Interviewer: What surface does this nanobody cover?

Designer: A mostly helical face of a UVR domain-containing protein from a Verrucomicrobiota bacterium, with hydrophobic side chains bordered by polar ones. All structures and binding effects here are computed, not measured.

Interviewer: The target sequence is: MRGAATGGNPILSLSLFQINDFEGVVRDTQRNLDLFTFVNEHTDREDFSWGLQQFRPYVLMMNTRAKASISLAQGKFADAIVEIERGREAIVDFLQQSNFPELVSKSAEIAFLDEWLEEVRAKRPLSKLEIMQREMETAIAKELYERAAELRDAIKLLKTQKQV

The starting binder is: QVQLQESGGGLVQPGGSLTLSCAASGYTSGIILMGWFRQAPGKENEGVAAISTSGGDTTYADSVKGRFTISRDNAKDTVYLRMNSLKPEDTAIYYCASLKPQPGRPYPKLYWGQGTQVTVSS

Computed backbone of the complex, before any changes:
Amino acid sequence: MRGAATGGNPILSLSLFQINDFEGVVRDTQRNLDLFTFVNEHTDREDFSWGLQQFRPYVLMMNTRAKASISLAQGKFADAIVEIERGREAIVDFLQQSNFPELVSKSAEIAFLDEWLEEVRAKRPLSKLEIMQREMETAIAKELYERAAELRDAIKLLKTQKQV
Amino acid sequence: QVQLQESGGGLVQPGGSLTLSCAASGYTSGIILMGWFRQAPGKENEGVAAISTSGGDTTYADSVKGRFTISRDNAKDTVYLRMNSLKPEDTAIYYCASLKPQPGRPYPKLYWGQGTQVTVSS
Repeated sequence: MRGAATGGNPILSLSLFQINDFEGVVRDTQRNLDLFTFVNEHTDREDFSWGLQQFRPYVLMMNTRAKASISLAQGKFADAIVEIERGREAIVDFLQQSNFPELVSKSAEIAFLDEWLEEVRAKRPLSKLEIMQREMETAIAKELYERAAELRDAIKLLKTQKQV
Repeated sequence: QVQLQESGGGLVQPGGSLTLSCAASGYTSGIILMGWFRQAPGKENEGVAAISTSGGDTTYADSVKGRFTISRDNAKDTVYLRMNSLKPEDTAIYYCASLKPQPGRPYPKLYWGQGTQVTVSS
């Protein structure tokens, strides 16, 4: 049998398809969150509200996952990190204010976001400034102090240009 | 898997009344909530009213409280929005929504209709 090993890049094809899926996920999860908020803000019935609000951590995680994935597909690692941090804190805040604050330590949603946040931070490309700072630290560790001073001066100049 | 069809929209003068209906069809067993949202041009979607499948739990946005009434026909999987004392600010596309738990998944699915236009204008 001729193996049609996909000569294309299946990861690239999935990424393009998932970008479209992720925008739909953001829209759909936001609509869920808006419904949950609407009911919670306008009902006296705590059990009616909780019947919906109990889904909020999972829906927040999916909303966050989709938003951060859109940013990552654009190479915007810092934006993705902010999105993940915001989504995590929204889940924590919700659970802490609920009748079940003990769920914070047991949340699979928080655990997923924490693990993913560390992966994104580890893969983030270093800025030019961060690369130069690392090179200076390496030069100091190797006792290449003239090189370290050159990098220190270049870093100072670069910081001055960004602040202007 | 659930289809929602809105009807009853139209043009009405300020102070007038309309009744919207939304018929759910398809696999409607297990729907736990139905409701109405609206979107005016250039504005975000906002909740209007919601009703639980028991028919006893209702909620309304503050802007429509006392003027709008949501009700459900248990026999027909149909919800109604009776809108009285309509104002130009009520002009929007009104969307029906239903919420149904999904077997084997940890979150419910929210189904939406295609919308019906309500225009309040002299």

Numbering runs sequentially along each chain, without antibody conventions. Each variant is compared with the best design so far, the template. If the binder carried K109Y, in CDR3, would binding get stronger?

Designer: Yes, it is predicted to. The lysine has no steady partner, whereas tyrosine rests against target D28 and hydrogen-bonds to it. This becomes the template.

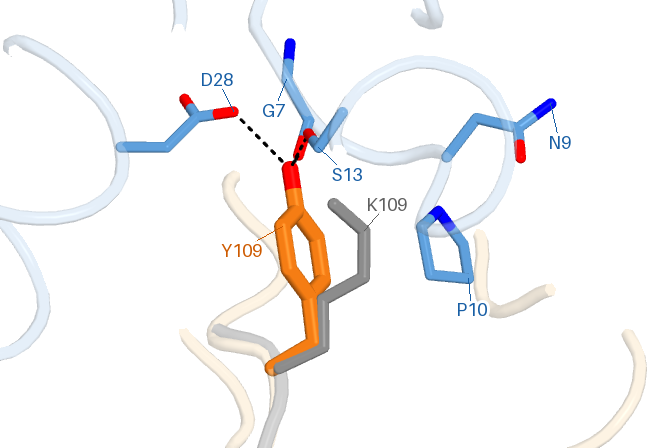
K109Y near target D28, old binder overlaid on the new pose, with old side chains gray, new ones orange and target residues blue. Throughout, dashed lines are the polar contacts of just the one model drawn; the text follows the consensus of the predictions, so the two can differ.

Interviewer: Do A50Y in CDR2 and P106Y in CDR3 improve binding, or are they a liability?

Designer: Together, a large predicted liability, so the template stays. Y50 presses on target F38, which alanine only grazes, and Y106 retains target Y58. Binder L33 and D57 lose contacts, but neither edit can be singled out.

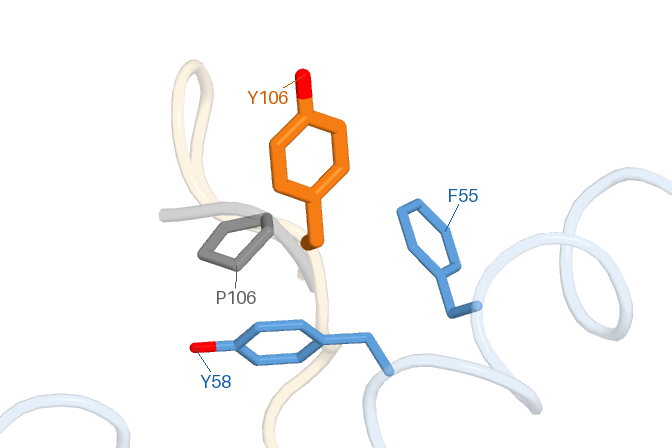
P106Y beside target F55 and Y58.

Interviewer: Would a variant with A50Y, S54D in CDR2 and P101K in CDR3 lose grip?

Designer: No, its predicted grip tightens, and all three carry forward. Y50 reaches target L35 and F38, plausibly filling space alanine leaves empty. Unlike serine, D54 brushes the oppositely charged target R45. Position 101 has no steady contact either way. The credit belongs to the combination.

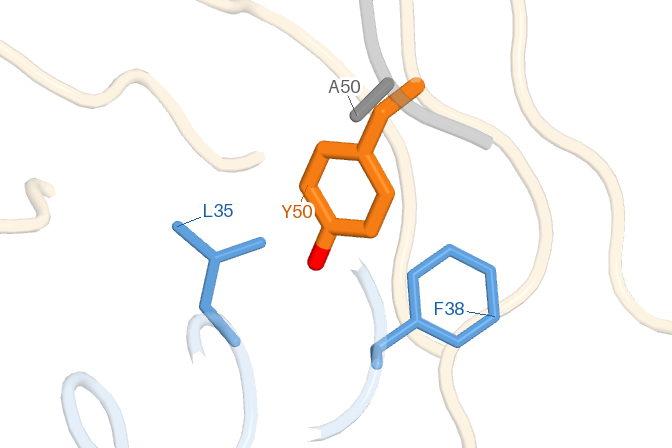
A50Y with target L35 and F38.

Interviewer: Does P106Y alone reduce affinity?

Designer: Yes, predicted affinity falls, so we keep proline. It lies against target Y58, while tyrosine here only skims target F55. The larger ring may fit poorly.

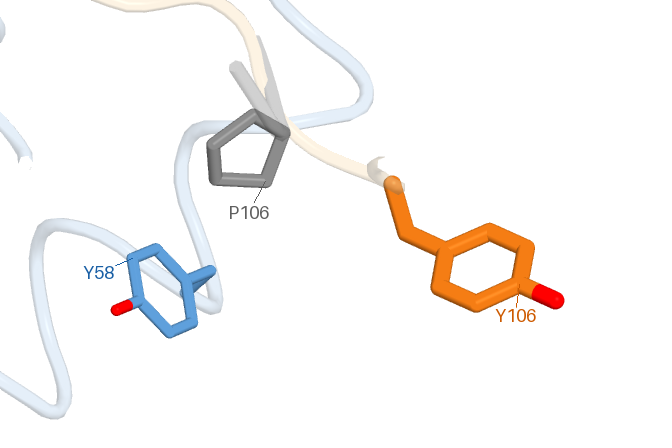
P106Y near target Y58.

Interviewer: Does D57G, in CDR2, impair binding?

Designer: Yes, by prediction. Aspartate hydrogen-bonds to target T43, and glycine has no side chain to do so, which probably explains the loss. D57 stays.

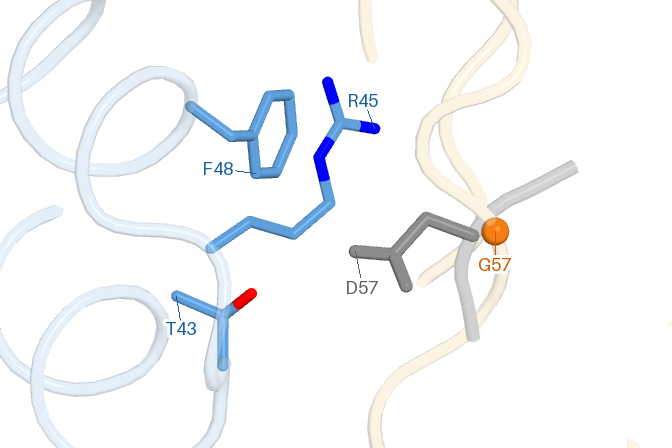
D57G with target T43, R45 and F48.

Interviewer: What is your estimate for P106M with Y107G, both in CDR3?

Designer: Binding is predicted to weaken greatly, and both are dropped. M106 retains target Y58. But Y107 spans target N32, F55, Y58 and V59, whereas glycine merely grazes the two aromatics. Losing that broad ring is the likelier cause, though it isn't isolated.

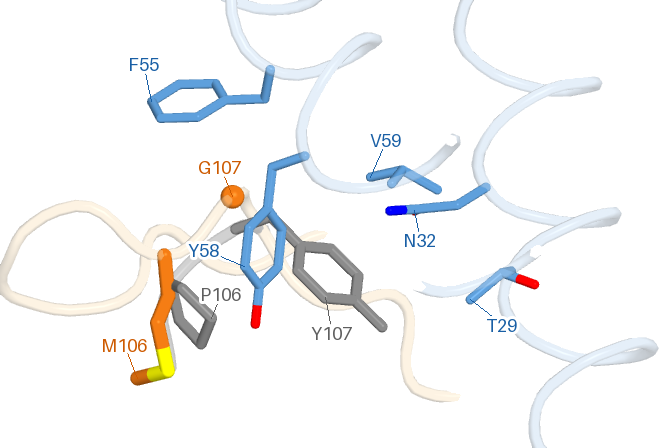
Y107G and P106M with target N32, F55, Y58 and V59.

Interviewer: If CDR1 carried I32Y and L33M, would binding get stronger?

Designer: No, predicted binding is far weaker, so the template stands. I32 brushes target L52, and L33 sits against target L35 and F48. The variant cannot be placed with confidence, so its contacts offer no explanation.

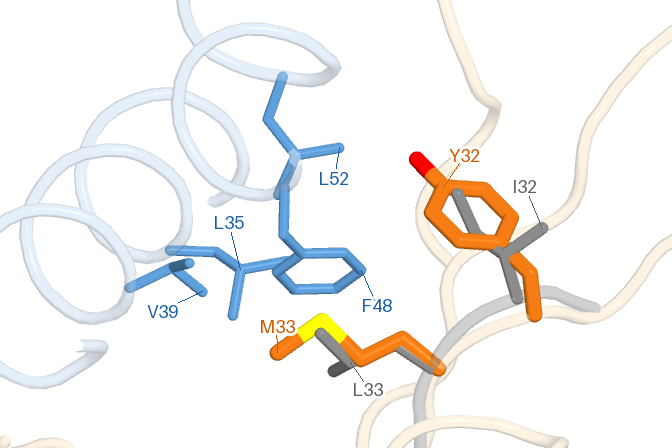
L33M and I32Y overlaid on the earlier pose, near target L35, F48 and L52.

Interviewer: Is P106L an improvement or a liability?

Designer: Neither; it is about neutral in the prediction. Leucine meets target Y58 as proline does, suggesting that a modest nonpolar side chain suffices. The template keeps proline.

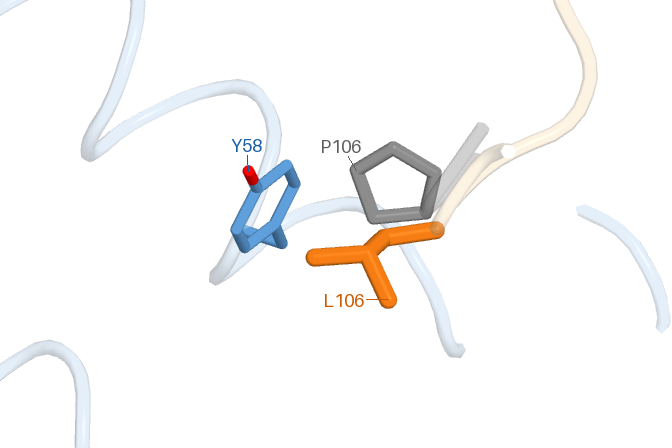
P106L beside target Y58.

Interviewer: Would D54R with Y107V lose grip?

Designer: Yes, the modelled grip loosens greatly, and neither is kept. R54 loses the light contact with target R45, perhaps because like charges repel. V107 retains target F55 and Y58 and reaches P10, but gives up N32 and V59, and the binder shifts. Either edit could be responsible.

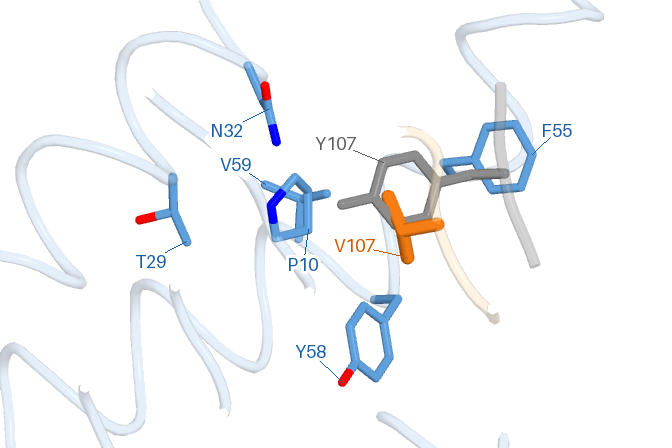
Y107V with target P10, N32, F55, Y58 and V59.

Interviewer: Does the reversal Y109K reduce affinity?

Designer: Yes, computed affinity decreases, so tyrosine stays. Lysine loses the hydrogen bond and hardly reaches target D28. Opposite charge alone seems a poor substitute for a well-placed ring and hydroxyl.

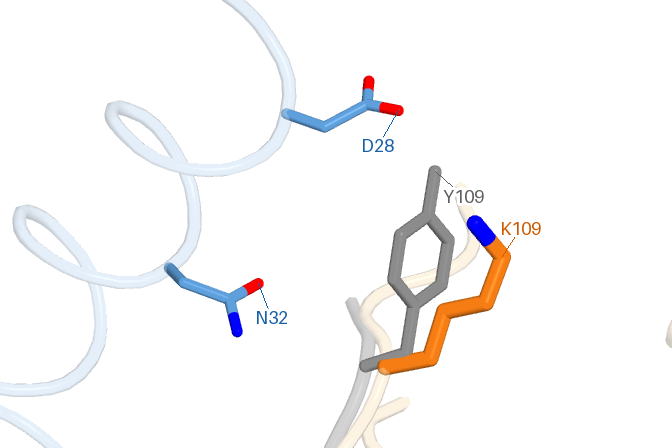
Y109K near target D28 and N32.

Interviewer: Does L99N, in CDR3, impair binding?

Designer: Yes, severely in the prediction, so leucine remains. It nestles against target L35 and L52; asparagine keeps only L35, and the binder shifts. A polar amide probably suits this oily patch poorly.

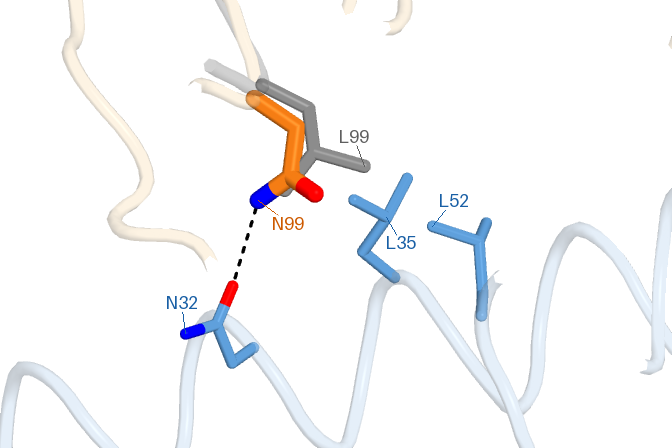
L99N with target N32, L35 and L52.

Interviewer: Do T59P in CDR2 and P103E in CDR3 strengthen, weaken or preserve binding?

Designer: They strengthen it, by this estimate, and both join the template. P59 keeps threonine's contact with target H42 but loses F38, and position 103 has no steady partner before or after. Binder I32 gains target F48. Proline might stiffen the backbone usefully, but the contacts don't clearly explain the gain.

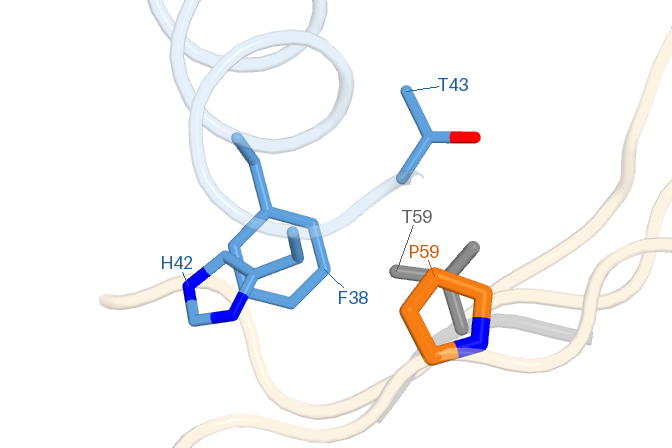
T59P with target F38, H42 and T43.

Interviewer: With Y50W and L99I, would binding get stronger?

Designer: No, it is expected to weaken sharply, so both are discarded. Tryptophan keeps target F38 and gains L35, but loses V39 and F48. Isoleucine keeps target L35 and L52 but loses F36. Both remain hydrophobic, so shape seems to matter at one or both positions.

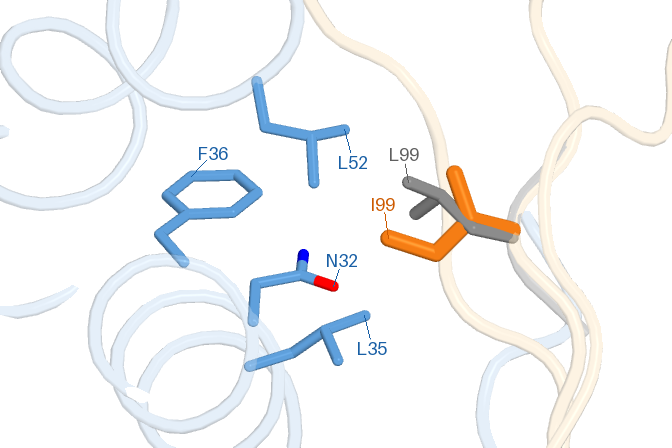
L99I near target L35, F36 and L52, with the old binder overlaid on the new pose.

Interviewer: Do D57Q, P108M and Y109I help, or are they a liability?

Designer: A predicted liability, leaving the template unchanged. Q57 retains the bond to target T43 and adds R45 and F48. In CDR3, M108 keeps target F55 and gains L52, but loses proline's backbone hydrogen bond to N32. I109 leaves target D28, and the binder shifts. The lost hydrogen bonds may outweigh the added contacts.

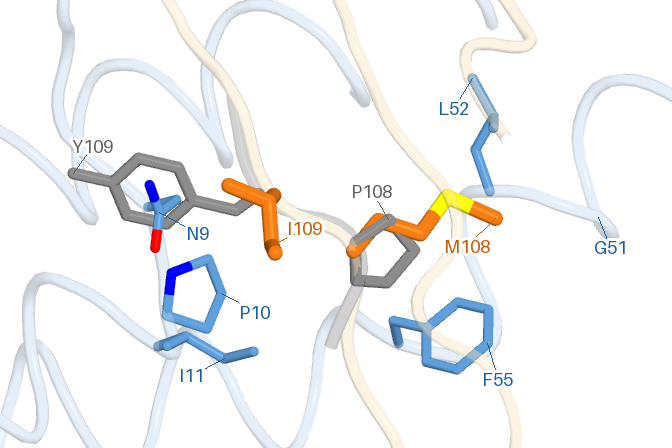
P108M and Y109I near target N9, P10, I11, L52 and F55, with the old binder overlaid on the new pose.

Interviewer: Would P59Y with Y109R lose grip?

Designer: Yes, the predicted grip is much looser, so neither stays. Y59 extends beyond target H42 to F38, T43 and F48, but R109 gives up target D28 and only brushes N32. That echoes lysine at 109, although Y59 may contribute too.

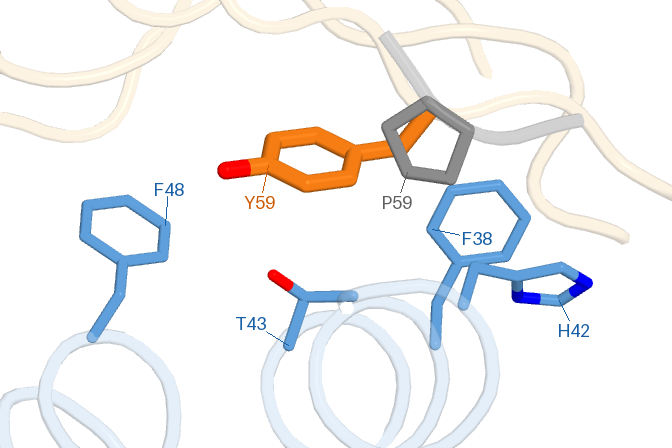
P59Y with target F38, H42, T43 and F48.

Interviewer: Do S52M in CDR2, L99N and Y109H reduce affinity?

Designer: Yes, predicted affinity drops steeply, and the template holds. M52 touches target F48 as serine does. N99 hydrogen-bonds to target N32 but loses F36 and L52, while H109 has no steady partner in place of D28. Those losses fit the earlier variants; methionine's own effect is unresolved.

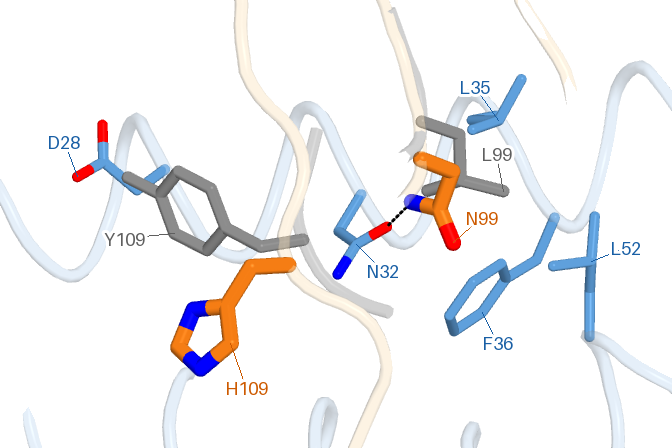
L99N and Y109H with target D28, N32, L35, F36 and L52.

Interviewer: Does reverting CDR2 with Y50A, D54S and P59T impair binding?

Designer: Yes, modelled binding suffers, so the reversions are dropped. A50 just grazes target F38, losing V39 and F48. S54 lacks the salt bridge that D54 makes with target R45 in this template. T59 regains target F38, and the binder shifts. This supports the template's three residues as a group.

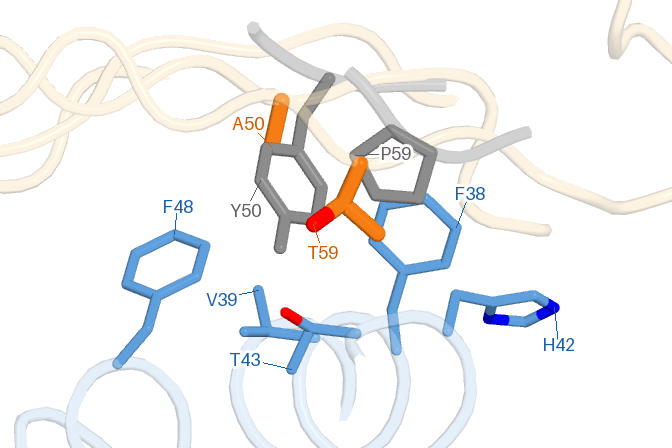
P59T and Y50A with target F38, V39, H42, T43 and F48.

Interviewer: Which design is best overall?

Designer: The one carrying A50Y, S54D, T59P, P101K, P103E and K109Y. It is predicted to bind far better than the start, with a confidently modelled interface.

Its sequence is: QVQLQESGGGLVQPGGSLTLSCAASGYTSGIILMGWFRQAPGKENEGVAYISTDGGDTPYADSVKGRFTISRDNAKDTVYLRMNSLKPEDTAIYYCASLKKQEGRPYPYLYWGQGTQVTVSS

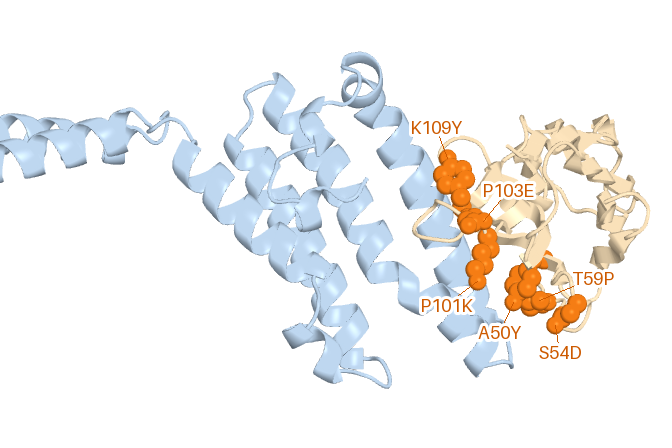
The final complex, with the target pale blue, the binder pale orange and side chains that differ from the start as orange spheres.

Interviewer: What does this target want from a binder?

Designer: The predictions favor closely fitted cover for its hydrophobic face: binder L99 on target L35, F36 and L52, and binder L33 on L35 and F48. They favor tyrosine at 107 across target F55 and Y58, and at 50 over F38, V39 and F48, though those preferences come from combined edits.

Around the edge, they favor Y109 hydrogen-bonding to target D28 and D57 to target T43, the clearest polar preferences. Binder D54 pairing with target R45, P59 against target H42, and backbone bonds from P108 and L110 to target N32 have less direct support. Position 106 accepts proline or leucine.

The predictions argue against asparagine at 99, glycine at 57, tyrosine at 106, replacing Y109, shrinking Y107, or combining I32Y with L33M. Extra contacts elsewhere do not appear to make up for losing these anchors.